# Designing a minibinder for a bacterial nucleotidyltransferase domain

This site asks a binder to cover exposed aromatic and aliphatic side chains while accommodating the acidic and basic residues around them. The target is a bacterial polymerase nucleotidyl transferase domain-containing protein, and the binder is a helical protein of 94 residues. All structures and binding effects here are computed, and none is measured.

Target sequence: MTKIEIITYLKNKKDEFYKKYGITALGLYGSYARDEATSNSDVDIFYERDKNFELQSGLDFLNIGEKLADELKVSKVDFVSLDYMNPIVKHYAKKDFIYV

Starting binder: SEEEKKVLKELKKKMEKAEKKLKKLWKENKDPEEDKKLSKGIEALEIAGFLNSIDDWEKAVKKLEKYLKGVSPEAEEIVKQVKKPVKKAKKKLQ

Folding the sequences together gives this model.
Amino acid sequence: MTKIEIITYLKNKKDEFYKKYGITALGLYGSYARDEATSNSDVDIFYERDKNFELQSGLDFLNIGEKLADELKVSKVDFVSLDYMNPIVKHYAKKDFIYV
Amino acid sequence: SEEEKKVLKELKKKMEKAEKKLKKLWKENKDPEEDKKLSKGIEALEIAGFLNSIDDWEKAVKKLEKYLKGVSPEAEEIVKQVKKPVKKAKKKLQ
């Protein structure tokens, strides 16, 4: 799975994620965004969500990372909230951010 | 069921306490890889109000345990504080 293929996939998921989960921002960062990924690299995906959005299933939300890994055919997806990214960590990670 | 709804409400209160403890660890942490693990753990506990059954709770606790494995003794203790009440609640509802 290439960087471009991941970005295209996420763009196609954006409306579903907004309507189903209240996800208001979605993007790629980390080694795939930097073109440094190997076959064993995790796919790092960041998001923001509307905390007032009423989820129909919290378990379905918690399964998003695993579902993305299956659909992208990669070993692991880190599906990470920007709200809980440490500010120092976020400062350096922002250099890689590709919003979809 | 009304019994299950009451039990889930009490579990939510315990998860809110666990969430506060985990946020303290998160604020002190500067390691990027540990940050991802703590972030996912906090989100899991915050989502607790949208878990619809004791079986969903059991699955969510397994995810929390996997996220926080190896982070620190304090994080693993928080997982135990969440895991025990869920196990008791499942037994009670059987």

The binder initially lays helix 2 across the target's strands and toward a target helix bearing F61 and L62. Helix 1 lies by the target loop carrying Y84 and N86, and helix 3 by target L59 and N63. Each mutant is built on, and compared with, the best design so far, called the baseline. Residues belong to the binder unless marked as the target's.

## 1. E19H/A48M/F50A

E19 grazes target Y84, and A48 has no lasting contact. F50 lies against target E54 and L55, with a backbone hydrogen bond to target G58. Given these substitutions, the mutant is expected to surpass the starting design in binding, and it becomes the baseline.

None of the new residues holds a steady contact. Elsewhere, K66 pairs with target E66 and Y67 hydrogen-bonds to the target's L62 backbone, so the benefit may come indirectly from repositioning helix 3.

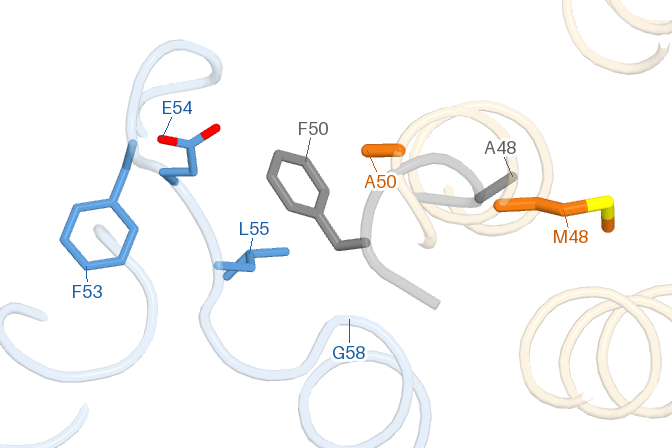
F50A and A48M near target F53, E54, L55 and G58, with old side chains gray, new ones orange and target residues blue. These views use one predicted model apiece and draw its polar contacts as dashes; a bond that most other predictions lack is treated as absent in the text.

## 2. K40D/Y67K

K40 forms a salt bridge with target D78 but sits near the like-charged target K76. Y67 bonds to the target's L62 backbone. Introducing this pair decreases predicted affinity, and the baseline stands.

D40 only brushes target F79, and K67 only brushes target L62. Both polar links disappear, and an acid is probably a poor neighbor for target D78.

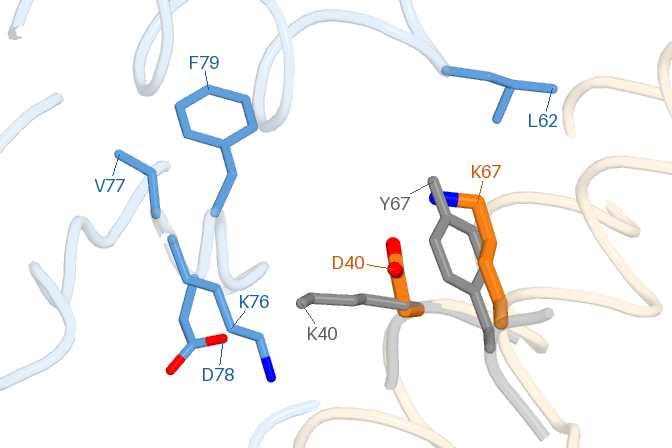
K40D and Y67K with target L62, K76, D78 and F79.

## 3. K40Q/I42L

K40 again starts between target D78 and K76, while I42 rests on target Y84. Following these substitutions, the modelled complex shows improved binding, and both are carried forward.

Q40 hydrogen-bonds to target D78, plausibly keeping a partner while escaping repulsion from target K76. L42 stays on target Y84, which H19 and E43 now also engage. Either substitution could account for the gain.

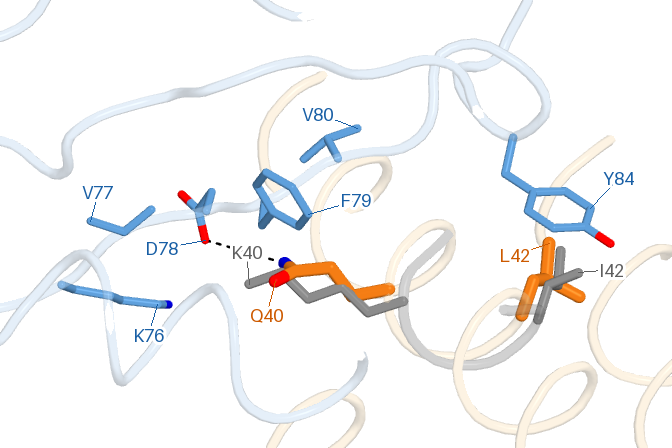
K40Q and I42L with target K76, D78, F79 and Y84.

## 4. D35S/L42P/A44S

D35 lies against target M85, N86 and V89 and bonds to the target's N86 backbone. L42 contacts target Y84, and A44 grazes target L62. In comparison to the baseline, this mutant shows a large loss of predicted affinity and is dropped.

S35 keeps only a contact with target N86, without the hydrogen bond, and S44 changes little. P42 still meets target Y84, but proline probably distorts the main binding helix.

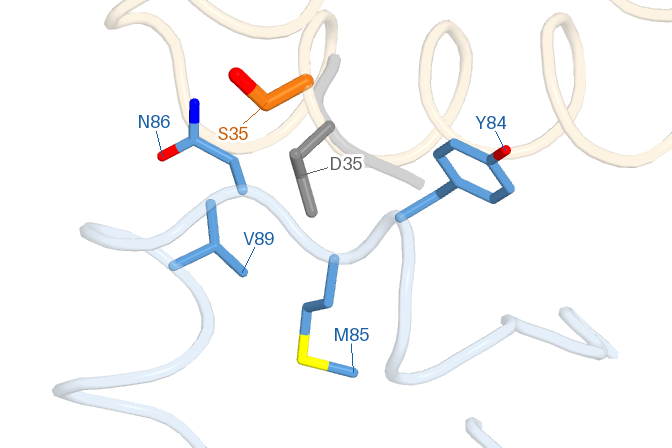
D35S with target Y84, M85, N86 and V89.

## 5. W26L/K30P/I47M

W26 covers target Y84 through P87, K30 touches target I88, and I47 nestles among target R49, L55, G58, F61 and L62. Given these substitutions, the mutant is expected to roughly equal the baseline in binding, so it is not adopted.

L26 covers less of the loop and loses a hydrogen bond to the target's Y84 backbone. P30 and M47 keep most of their predecessors' neighbors. The tryptophan's bulk appears dispensable.

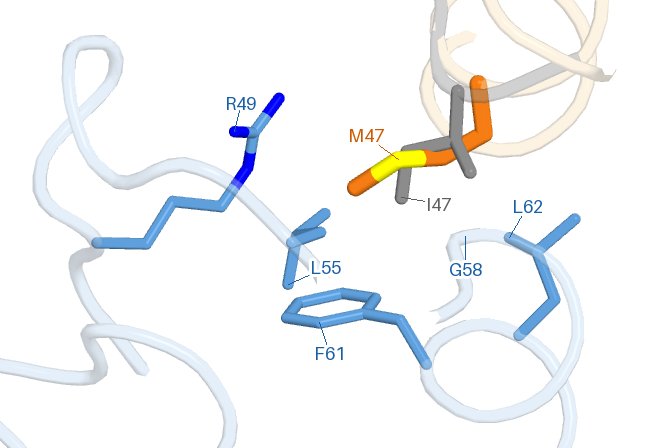
I47M with target R49, L55, G58, F61 and L62.

## 6. N29S/V82A/P85N

N29 bonds through its backbone to target N86, while V82 and P85 in helix 4 have no lasting target contacts. Introducing these substitutions lowers predicted affinity, and none is kept.

S29 preserves the bond, A82 and N85 remain off the interface, and I47 loses touch with target R49. The contacts explain little, though the binder's own packing may suffer.

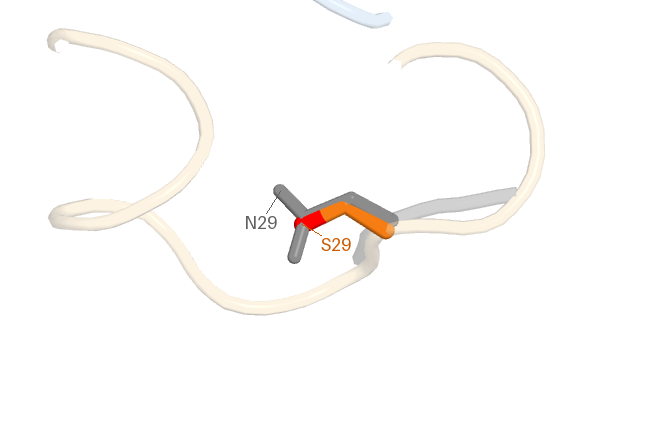
N29S, with no target residue near enough to draw.

## 7. D31E/L42A

D31 sits in a loop without a steady partner, and L42 leans on target Y84. Following these substitutions, the modelled complex shows greatly impaired binding, so the baseline stays.

E31 finds no partner either, and A42 still reaches target Y84. Alanine likely covers the ring less well than leucine, although the loop change cannot be ruled out.

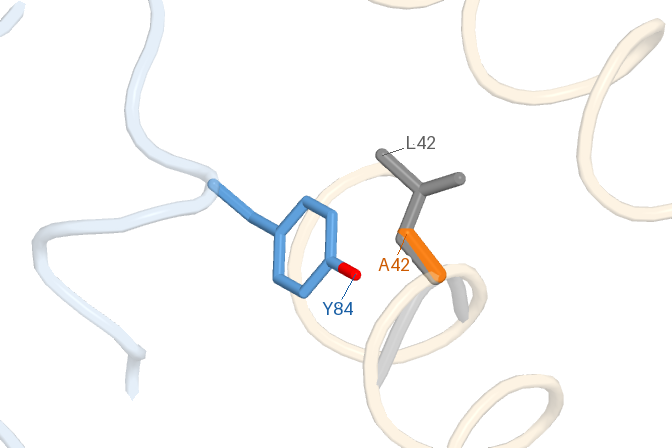
L42A beside target Y84.

## 8. E43W/A44V/K63L

E43 hydrogen-bonds to target Y47, pairs with target R49 and touches target F61 and Y84. A44 grazes target L62, and K63 meets target L62, N63 and E66. Compared with the baseline, the mutant shows a large predicted loss of affinity and is set aside.

W43 keeps the bond to target Y47, and all the new side chains touch target L62. The salt bridges of E43 and K63 vanish, however, and H19 leaves target Y84. Added hydrophobic contact apparently fails to compensate.

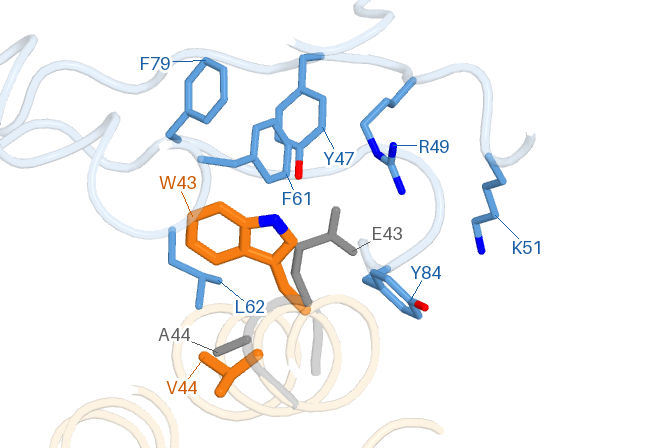
E43W and A44V with target Y47, R49, F61, L62 and Y84.

## 9. D35N/S39D/K63R

D35 contacts target M85, N86 and V89, S39 sits against target Y84, and K63 links to target N63 and E66. Given these substitutions, the mutant is expected to fall far short of the baseline in binding and is discarded.

N35 and R63 retain the main polar links. D39 adds hydrogen bonds to the target's S81 and M85 backbone, yet H19 loses target Y84 and E46 no longer lies against it. Burying a carboxylate here may cost more than those bonds return.

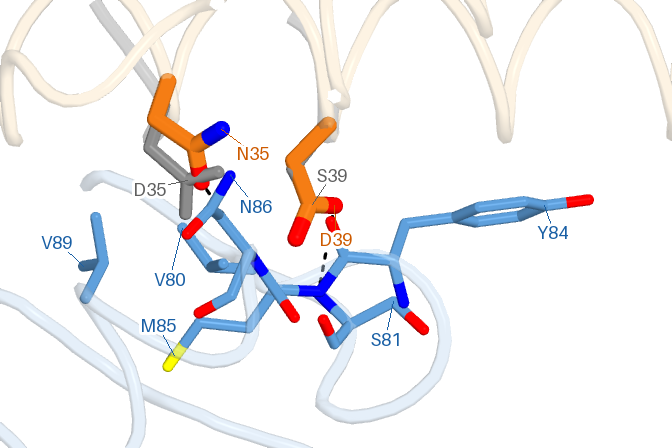
D35N and S39D with target V80, S81, Y84, M85 and N86.

## 10. K36E/Q40L/L42A

K36 forms salt bridges with target D44 and D78, Q40 bonds to target D78, and L42 contacts target Y84. Introducing this set sharply decreases predicted affinity, leaving the baseline in place.

E36 puts negative charge beside target D78, L40 merely skims target F79, and A42 remains on target Y84. Repulsion and the loss of polar partners for the target's acids are likely causes, alongside the smaller side chain at 42.

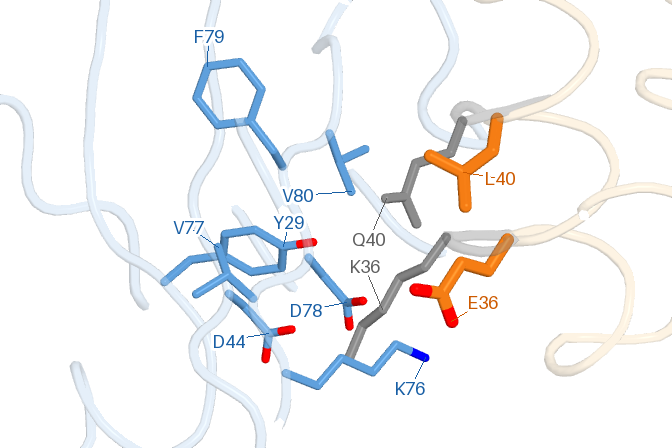
K36E and Q40L with target D44, D78, F79 and V80.

## 11. W26Q/S39A

W26 spreads over target Y84 through P87, and S39 touches target Y84. Following these substitutions, the modelled complex shows improved binding, and this mutant becomes the baseline.

Q26 covers less surface but keeps the hydrogen bonds to target Y84 and N86. A39 stays against target Y84, and Q40 gains a bond to the target's F79 backbone. Alanine favors helices and has no hydroxyl to satisfy, which may improve the fit, but its contribution is not isolated.

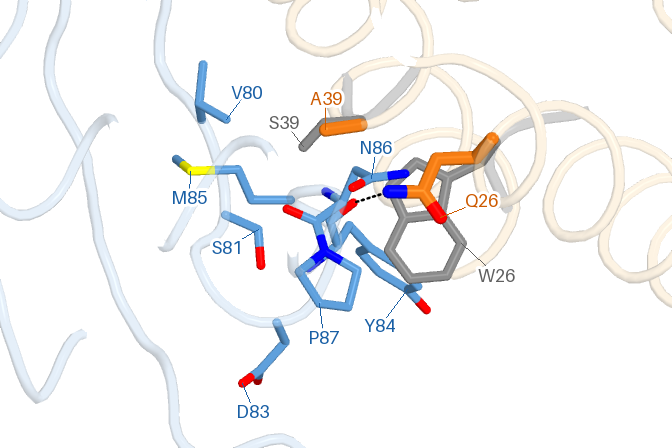
W26Q and S39A with target V80, Y84, M85, N86 and P87.

## 12. K27L/A39F/E43W

K27 grazes target N86, A39 abuts target Y84, and E43 links target Y47 and R49. Relative to the baseline, the mutant shows a large drop in predicted affinity and is not retained.

L27 makes a backbone bond to target N86, and F39 reaches target V80 as well as Y84, but W43 touches only target F61. H19 and Q40 also lose hydrogen bonds, suggesting that the large rings crowd helix 2 out of position.

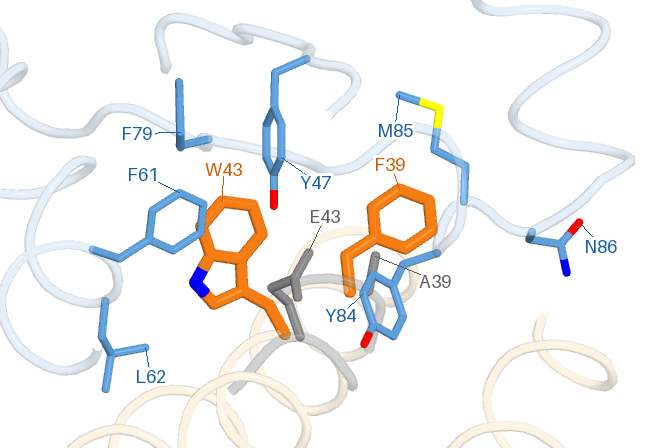
E43W and A39F with target Y47, F61, F79 and Y84.

## 13. L25I/L51I/Y67W

L25 has no stable contact, L51 rests on target G58, and Y67 bonds to the target's L62 backbone. Given these substitutions, the mutant is expected to bind about as well as the baseline, which stays.

I25 remains off the interface, I51 skims target G58 and L59, and W67 trades the hydrogen bond for packing on target L62. This edge seems to tolerate similar side chains.

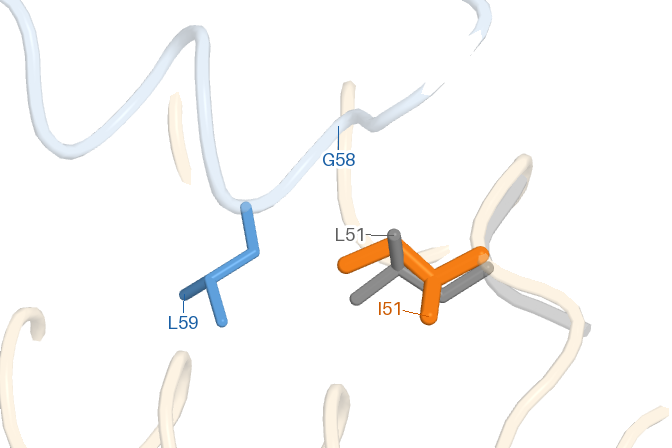
L51I with target G58 and L59.

## 14. E28N/K37G

Neither E28 nor K37 holds a steady target contact. Introducing this pair leaves predicted affinity essentially unchanged, and it is not carried forward.

N28 and G37 make no lasting contact either, which probably explains the tolerance, even though glycine usually weakens a helix.

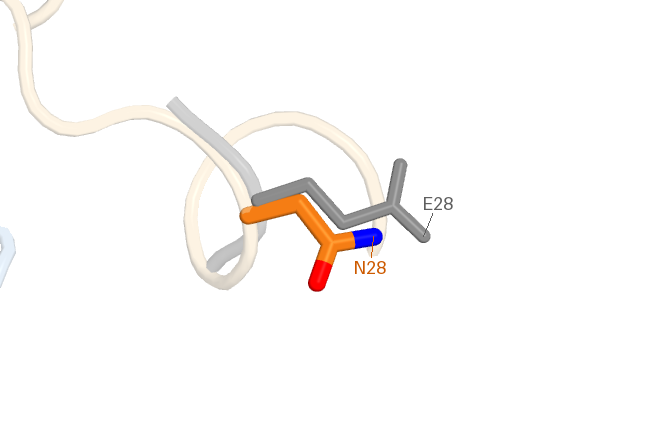
E28N, with no target residue within drawing distance.

## 15. A39E/L51K/D56E

A39 touches target Y84, L51 target G58, and D56 target L59. Following these substitutions, the modelled complex shows severely impaired binding, and the baseline is kept.

K51 and E56 gain hydrogen bonds to target G58 and S57, respectively. E39 stays on target Y84, while K36 loses packing against target D44 and V80. As with aspartate, a larger, charged residue at 39 probably fits poorly.

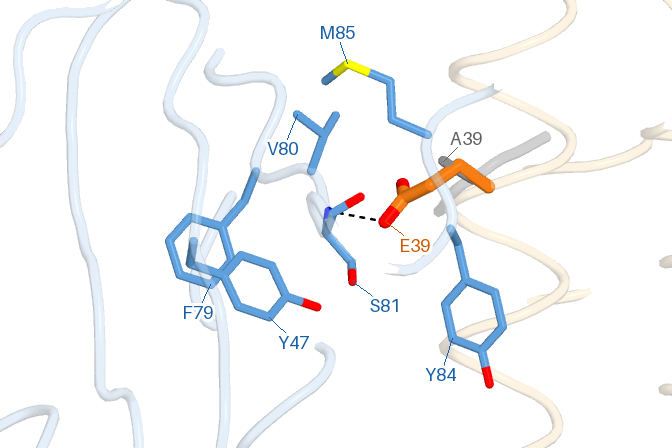
A39E with target Y47, V80, S81 and Y84.

## 16. L42A/A44I/K63R

L42 lies on target Y84, A44 grazes target L62, and K63 engages target L62, N63 and E66. In comparison to the baseline, the mutant shows a loss of predicted affinity and is dropped.

I44 sits more firmly on target L62, and R63 bonds to that residue's backbone as Y67 lets go. A42 still touches target Y84, but every mutant carrying it is predicted to bind less well, again suggesting inadequate cover for the ring.

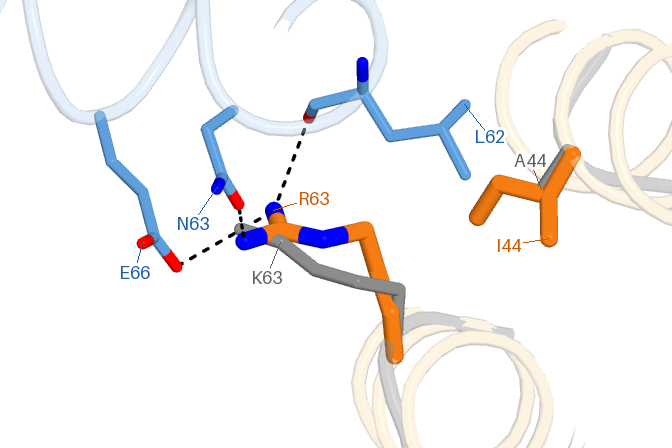
K63R and A44I with target L62, N63 and E66.

## 17. K36N/K63I

K36 pairs with target D44 and D78, and K63 with target E66. Given these substitutions, the mutant is expected to roughly match the baseline in binding and does not replace it.

N36 hydrogen-bonds to target Y29, D44 and D78, while I63 contacts only target L62. A neutral donor can apparently serve the acidic patch, and the salt bridge at 63 looks expendable.

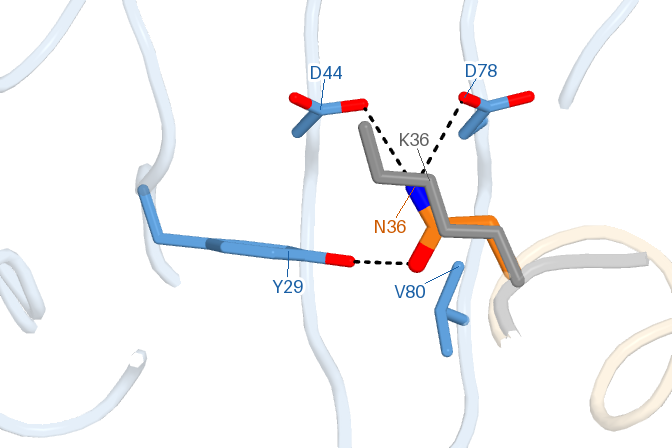
K36N with target Y29, D44, D78 and V80.

## 18. E43M/A44W/K63N

E43 links target Y47 and R49, A44 grazes target L62, and K63 engages target N63 and E66. Introducing these substitutions greatly decreases predicted affinity, so the baseline holds.

M43 touches target F61 and Y84 without polar links, W44 lies on target L62, and N63 hardly reaches the target. E46 also loses its salt bridge to target K51. Since K63 seems replaceable, the lost glutamate and the bulk at 44 are the likelier causes.

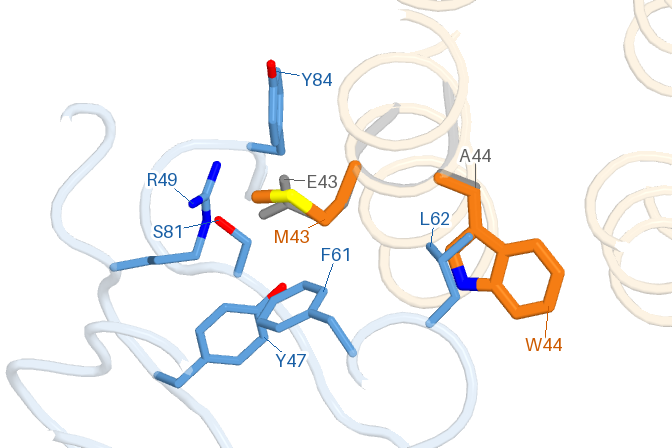
E43M and A44W with target Y47, R49, F61 and L62.

## What the predictions favor

The best design is mutant 11, which carries E19H/W26Q/S39A/K40Q/I42L/A48M/F50A. It is predicted to bind far better than the starting design, with a confidently modelled interface.

Final binder: SEEEKKVLKELKKKMEKAHKKLKKLQKENKDPEEDKKLAQGLEALEIMGALNSIDDWEKAVKKLEKYLKGVSPEAEEIVKQVKKPVKKAKKKLQ

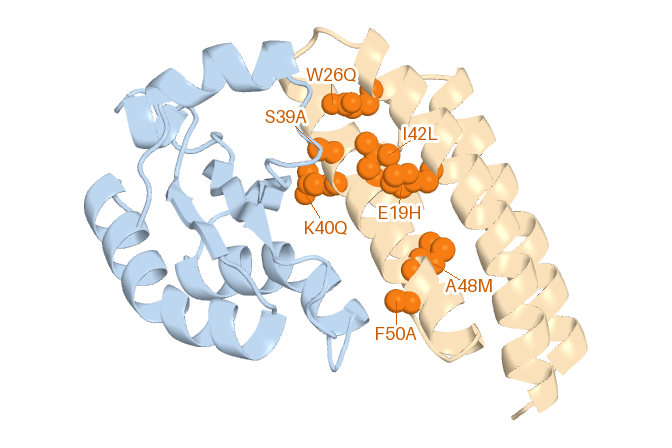
The final complex, with the target pale blue, the binder pale orange and side chains changed from the start as orange spheres.

The predictions favor a close fit around target Y84, with small alanine at 39, leucine at 42, and hydrogen bonds from H19 and E46. Q26, N29 and D35 hold the adjoining target loop, largely through bonds involving backbone atoms. The target's acidic D44 and D78 suit hydrogen-bond donors: lysine or asparagine at 36 and glutamine at 40. Glutamate at 43 and 46 complements target Y47, R49 and K51, while isoleucine or methionine at 47 covers target L55, F61 and L62. Positions 63 and 67 appear more permissive.

Because substitutions come in groups, individual preferences remain inferences. The predictions argue against acids at 36 or 40, bulk or charge at 39, alanine or proline at 42, and hydrophobic replacements for E43. Enlarging A44 also appears only in mutants predicted to bind less well, even when it adds contact with target L62.